Client: What surface does this minibinder cover on the SWIM-type domain-containing protein from Candidatus Bathyarchaeota?

The target is: MSLDRMVEKARRLLESGRVERVDEEHYNVIGDHGTYTVGRTYEGKVTCNCPGFMSKGRCSHSAAIIILTQTSRPQRVKRKGRG

The starting binder is: NQKKLEEIQKILQQKKVRTTLEAALKVLGKNDGFNITVDELEKMSPEELREKLEEFKKLLRKNVSEFEKMPGGADKFIIAAGTISMMIDILKKQ

Structure prediction before any mutation:
């Protein structure tokens, strides 16, 4: 998948509310075939447990978190923890 | 429109964003003669800014393979293209 397509998919994930912040370092991202966990350290390193990230070190899920956390603009992101 | 420009100005003032856009603009200046600065973007009217951001995004897409070859270039592309698209969306809001 090209970087351009990866960025466009990442933008759609953010716009559609498919990204949920779990805590300071974890996000859930709802993909087509399941929900994936994206981790972000305080140093800014971003990882994902999806097959694409495991094989290539990049995916639309991690790109979404990179975009989200590199700006101050609020996104369609909800905090987990109804309870 | 003033509130939209303030949002964009806050985005452009973030150090990581500025550094990334500057690196991307160096590539586009060399390859396509697209010679603008982040400081110039900060001074544009909303209409001019939207037009320049659309051109910036198009030229980033044209140059994707050069970013893929650079050390750290994929991350630079993701941040630049994502940030530019976000700013375009801010300018499109009604």
């Amino acid at each position: 998948m090209s970087l351009d397509r990866m960025v466009e998919k990442a933008r759609r994930l953010l716009e559609s509310g498919r990204v949920e912040r779990v805590d300071e370092e974890h996000y859930n991202v709802i993909g087509d075939h399941g929900t994936y966990t994206v981790g972000r350290t305080y140093e800014g390193k971003v990882t994902c447990n999806c097959p694409g990230f495991m094989s290539k070190g990049r995916c639309s899920h991690s790109a979404a978190i990179i975009i989200l956390t590199q700006t101050s603009r609020p996104q369609r992101v909800k905090r987990k923890g109804r309870g | 429109n003033q509130k939209k420009l303030e949002e964009i100005q806050k985005i452009l003032q973030q150090k990581k964003v500025r550094t990334t856009l500057e690196a991307a603009l160096k590539v586009l200046g060399k390859n396509d003669g697209f010679n603008i600065t982040v400081d110039e973007l900060e001074k544009m009217s909303p209409e001019e800014l939207r037009e320049k951001l659309e051109e910036f995004k198009k030229l980033l897409r044209k140059n994707v393979s050069e970013f893929e070859k650079m050390p750290g270039g994929a991350d630079k592309f993701i941040i630049a293209a994502g940030t530019i698209s976000m700013m375009i969306d801010i300018l499109k809001k009604q």

Consultant: A mostly helical patch, where target L3, V7, A63, I66 and I67 form a hydrophobic center, bordered by charged D4, R11, E15 and R58 and polar Q70, T71 and S72. The binder covers it mainly with helix 5, helped by helix 4 and a loop. Nothing here is measured; structures and binding effects alike are predictions.

Client: The first candidate carries the mutations K3E, Q14F, D75Q and M86I. How does it fare?

Consultant: It ranks higher than the start and becomes the current lead. In the loop, F14 gives up glutamine's hydrogen bond to target S72 but lies against T71, S72 and R73. On helix 5, position 86 moves from target T71 to R11, while 75 remains marginal. Binder position 3 makes no lasting contact. Broader aromatic packing may help, but no mutation is isolated.

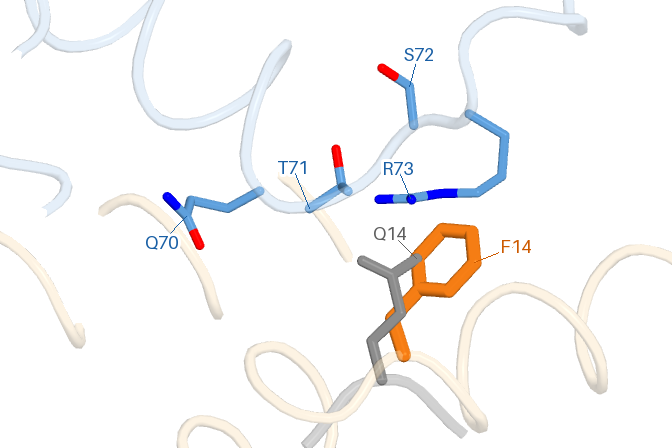
Q14F beside target Q70, T71, S72 and R73, with the old side chain gray, the new orange and the target's residues blue. Here and below, any dashes link polar atoms that lie close in one sampled model; the text follows the consensus of the predictions, so the two can differ.

Client: What about A74D and F77Y on helix 5?

Consultant: The modelled interface improves, and both join the current lead. D74 keeps alanine's contact with target L3 and adds a salt bridge to R58. Y77 covers target L3, D4 and V7 as phenylalanine does. The charge pairing is a plausible reason, though tyrosine may contribute.

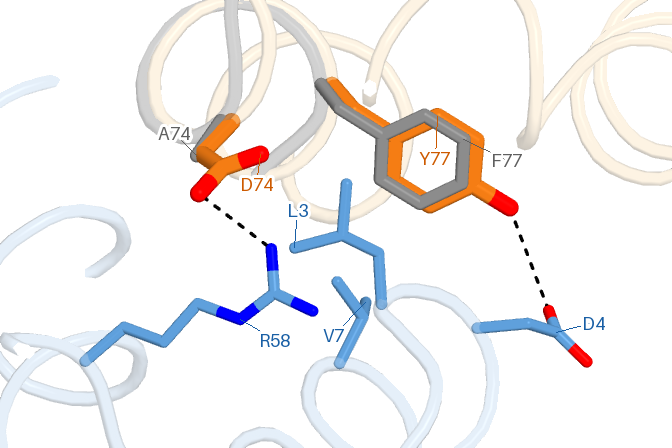
F77Y and A74D with target L3, D4, V7 and R58.

Client: And L21N with I78V?

Consultant: That ranks far lower. On helix 5, the shorter V78 retains target A63, I66 and I67 but no longer reaches L3 or V7. The binder shifts, and its D74 salt bridge breaks. Position 21 on helix 2 is off the interface, though a polar asparagine there could disturb the fold.

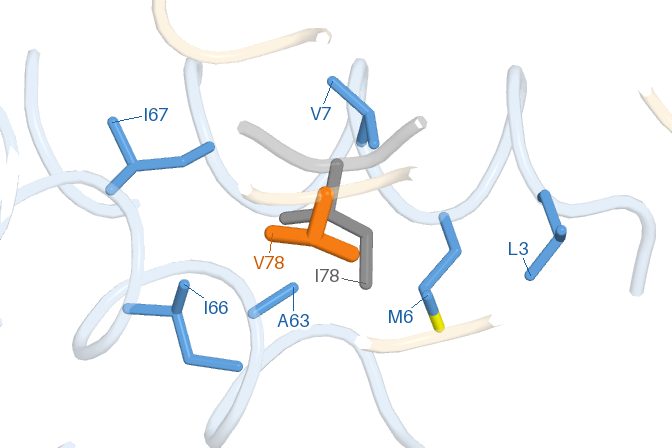
I78V among target L3, M6, V7, A63, I66 and I67.

Client: What do E68R and I79V do?

Consultant: They are predicted to destabilize the complex greatly. In the current lead, E68 on helix 4 forms a salt bridge with target R58; arginine puts a like charge there, probably causing repulsion. On helix 5, V79 keeps target Q70 but loses I66.

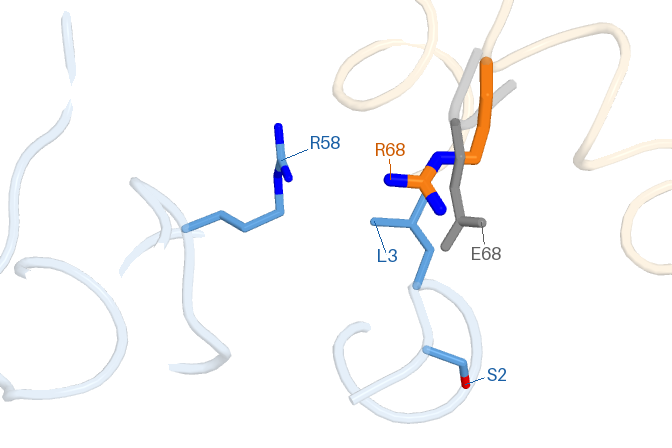
E68R near target S2, L3 and R58.

Client: How about D89S and K93R?

Consultant: The ranking is essentially unchanged, so the current lead stays. On helix 5, D89 pairs with target R11 but sits near the like-charged E15. Serine trades both for a hydrogen bond to E15, perhaps an even exchange. Loop position 93 has no steady partner either way.

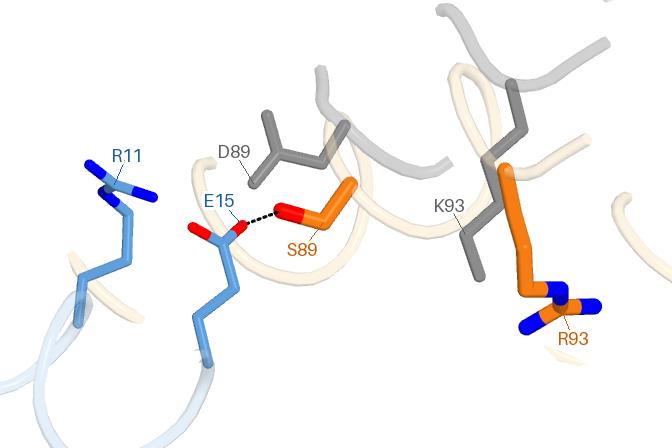
D89S and K93R with target R11 and E15.

Client: What follows from D74T and G82V?

Consultant: The modelled interface deteriorates sharply. T74 still touches target R58 but loses the salt bridge and the L3 contact. On helix 5, G82 only grazes target V7, R11 and I67, whereas valine presses on I67. The binder shifts, suggesting there is little room for a side chain.

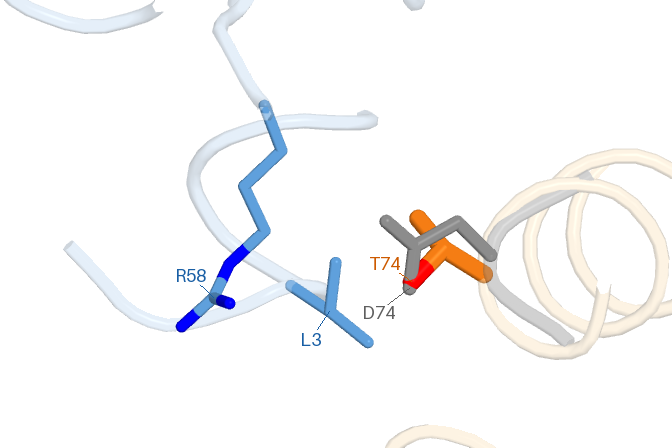
D74T with target L3 and R58, the old binder overlaid on the new pose.

Client: And V17H with S85Y?

Consultant: The calculation strongly disfavors them. H17 on helix 2 turns a glancing contact into packing on target Q70 and T71, with a hydrogen bond to the Q70 backbone. Y85 on helix 5 reaches target V7 as well as R11. However, binder F14 loses target T71 and S72, so the larger residues may displace existing packing.

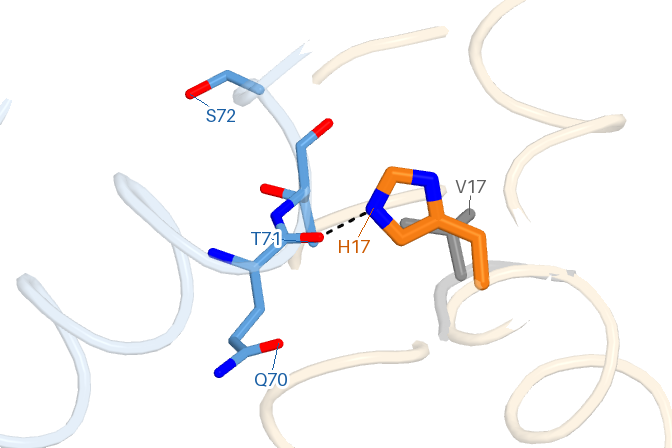
V17H beside target Q70, T71 and S72.

Client: What about Q9K and K76I?

Consultant: This candidate ranks lower. Neither position, on helices 1 and 5 respectively, touches the target steadily before or after, and binder E68 gains a hydrogen bond to the backbone of target L3. The contacts don't explain the result.

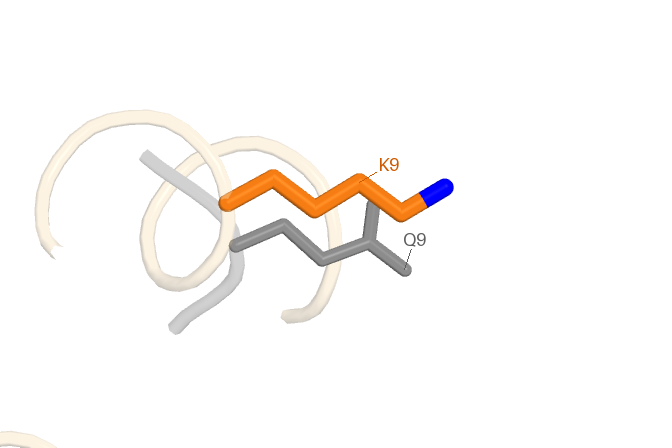
Q9K, with no target residue near enough to draw.

Client: Suppose E68R comes with S85D?

Consultant: It ranks far lower. R68 again faces target R58 with a like charge, while D85 rests against target R11 without forming a salt bridge. Binder Y77 also loses target V7, and binder I78 loses L3. Both E68R candidates fit charge repulsion, although neither isolates it.

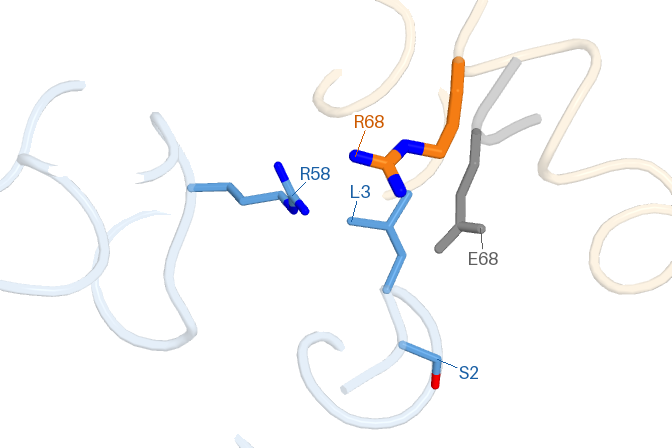
E68R alongside target S2, L3 and R58.

Client: How do V27Y and G82I fare?

Consultant: They are predicted to destabilize the complex severely. I82 packs against target V7, R11 and I67, which glycine only skims, but binder I79, T83 and S85 lose target Q70, T71 and R11, respectively. As with valine, bulk may prop helix 5 away. Position 27 on helix 2 stays off the interface, though it could affect the fold.

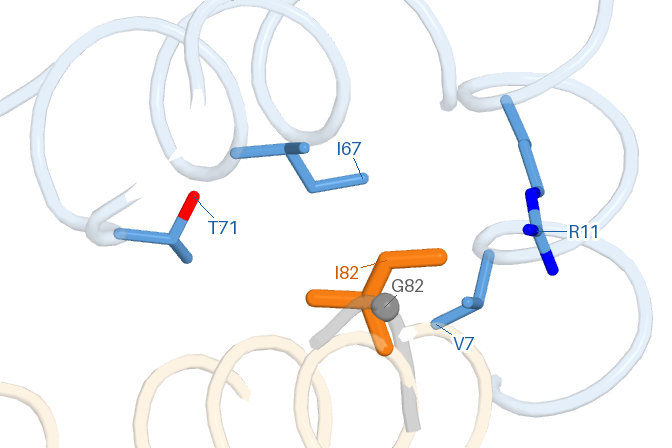
G82I among target V7, R11, I67 and T71.

Client: And D74F with I79F?

Consultant: The pair is heavily disfavored by the calculation. The binder cannot be placed reliably, so its new contacts are unknown. Phenylalanine cannot replace D74's salt bridge to target R58, and a ring may crowd the spot where I79 meets target I66 and Q70.

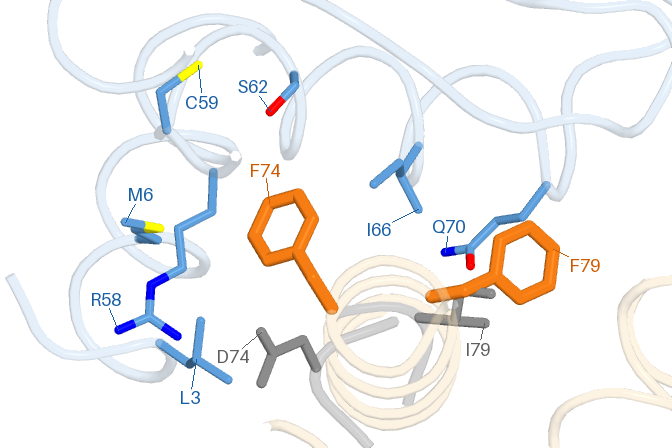
D74F and I79F with target residues including L3, R58, I66 and Q70.

Client: What happens with R61I and I78V?

Consultant: The modelled interface deteriorates greatly. On helix 4, I61 still touches target D4 but cannot form arginine's salt bridge. V78 again loses target L3, though it keeps V7 here. Lost charge pairing and shorter reach may both matter.

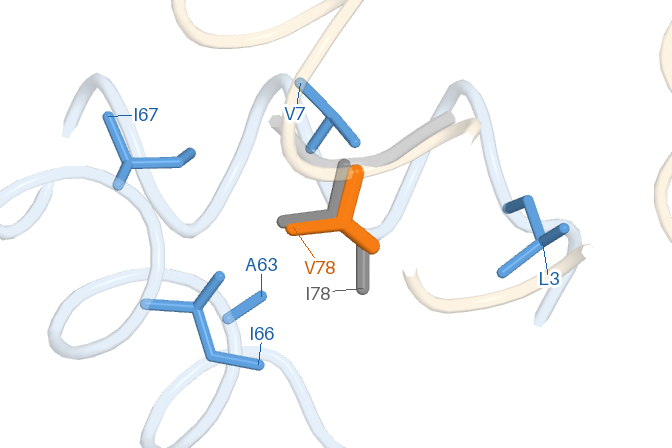
I78V with target L3, V7, A63, I66 and I67.

Client: What about E68L and I78G?

Consultant: That candidate ranks far lower, with no dependable binding arrangement. Leucine removes the charge that pairs with target R58. Glycine deletes the side chain spanning the hydrophobic center and may also loosen helix 5.

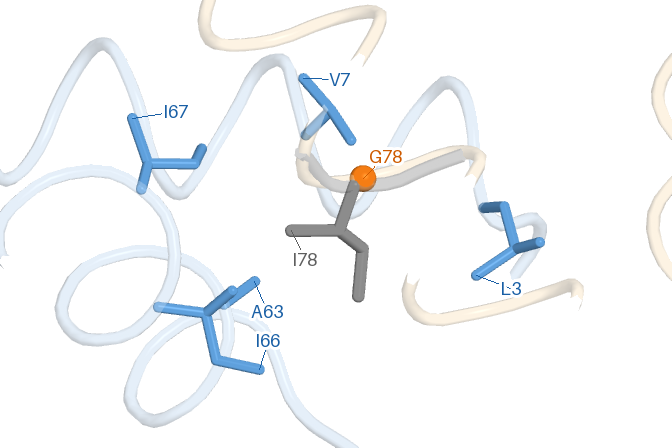
I78G overlaid on the earlier design's pose, with target L3, V7, A63, I66 and I67.

Client: And Q75D with I86M, restoring the starting residues?

Consultant: The calculation disfavors them. In this comparison, position 75 brushes target I66 and position 86 rests on T71 both before and after, so the contacts offer no explanation.

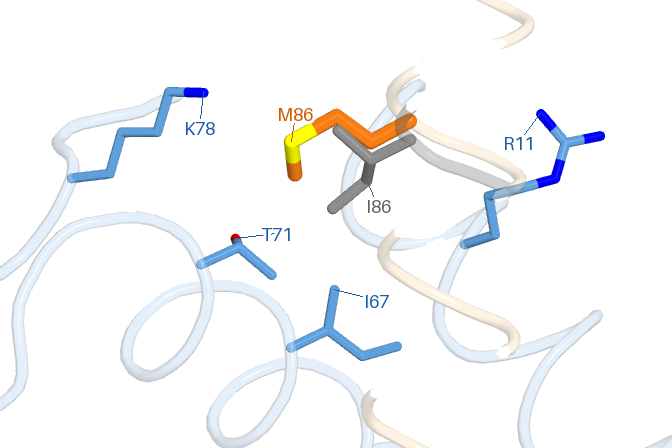
I86M near target R11, I67, T71 and K78.

Client: What do K16D and Y77R give?

Consultant: They are predicted to destabilize the complex greatly, and the binder's placement becomes uncertain. In the current lead, K16 on helix 2 lies against target Q70, and Y77 covers target L3, D4 and V7. Arginine probably suits that largely hydrophobic spot poorly despite D4, but K16D could share the blame.

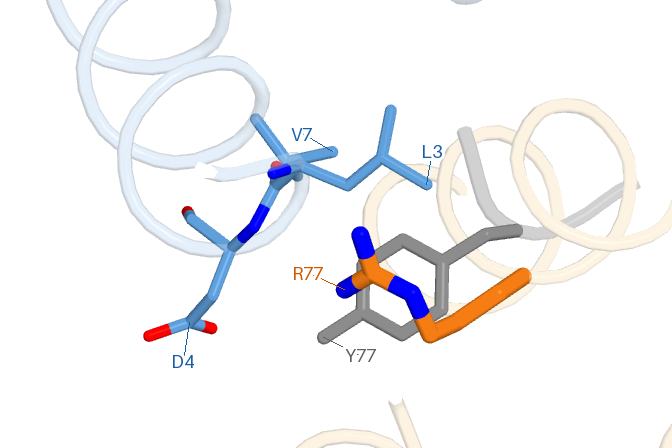
Y77R overlaid on the earlier design's pose, with target L3, D4 and V7.

Client: How about E68I and A81L?

Consultant: They rank lower. I68 loses the salt bridge to target R58 and scarcely reaches L3. On helix 5, L81 adds target D4 to alanine's V7 contact, but binder Y77 loses V7, perhaps through crowding. Binder V64 and D74 also lose their packing on target L3 and R58, respectively.

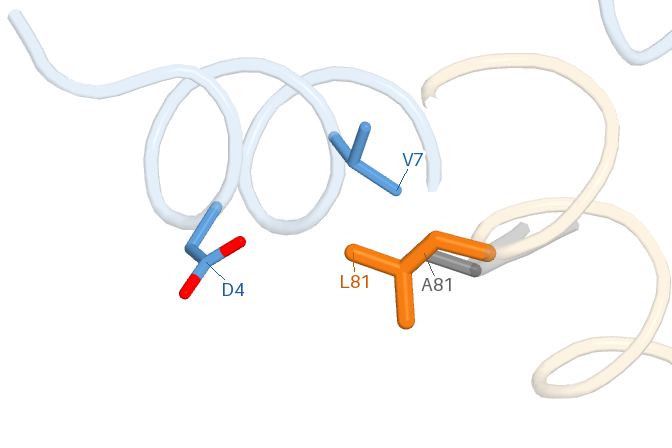
A81L beside target D4 and V7.

Client: And I11L with A23I?

Consultant: These are favored by the calculation and enter the current lead. On helix 1, L11 settles against target T71, which isoleucine only grazes. Position 23 on helix 2 has no steady target contact, but might alter internal packing. Binder Q75 now packs against target I66 and binder S85 hydrogen-bonds to R11, while binder T83 loses T71. Either mutation could be responsible.

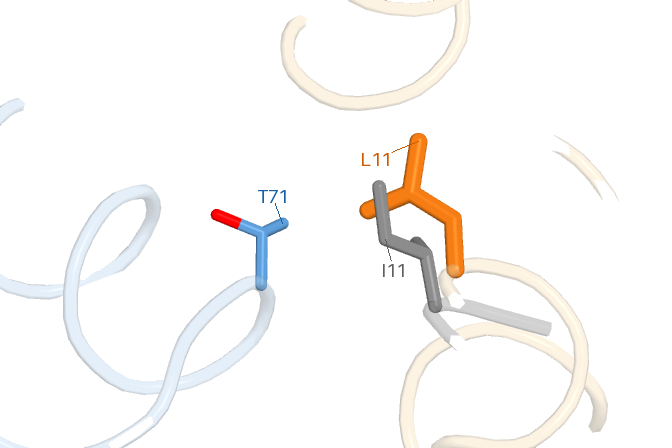
I11L beside target T71.

Client: Which design is best overall?

Consultant: That one, combining K3E, I11L, Q14F, A23I, A74D, D75Q, F77Y and M86I. It ranks far higher than the start, with a confidently predicted interface.

Its sequence is: NQEKLEEIQKLLQFKKVRTTLEIALKVLGKNDGFNITVDELEKMSPEELREKLEEFKKLLRKNVSEFEKMPGGDQKYIIAAGTISIMIDILKKQ

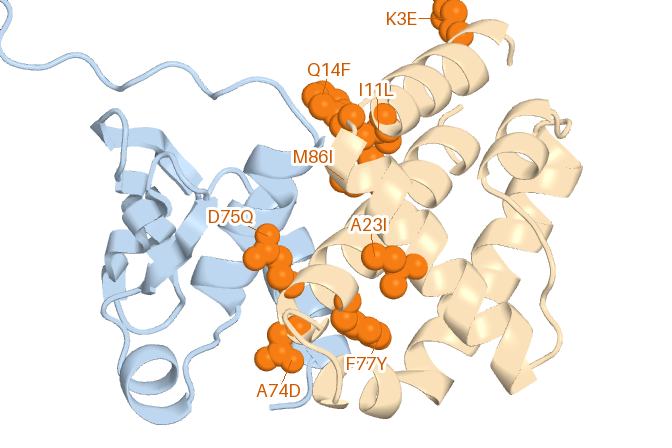
The final complex, target pale blue and binder pale orange, with side chains that differ from the start as orange spheres.

Client: So what does this target want from a binder?

Consultant: The predictions favor a helix lying close over the hydrophobic center: I78 spanning it, an aromatic at 77 over target L3 and V7, and I79 against target I66 and Q70. Around it they favor complementary charges, with binder E68 and D74 facing target R58, and binder R61 facing D4. Binder L11, F14 and I86 supply hydrophobic packing around target T71, while position 89 appears to accept aspartate or serine.

They argue against shortening 78, placing positive charge at 68 or 77, removing the salt bridges to target R58 or D4, and adding bulk at binder 81, 82 or 85. Because the mutations come in groups, each preference remains an inference.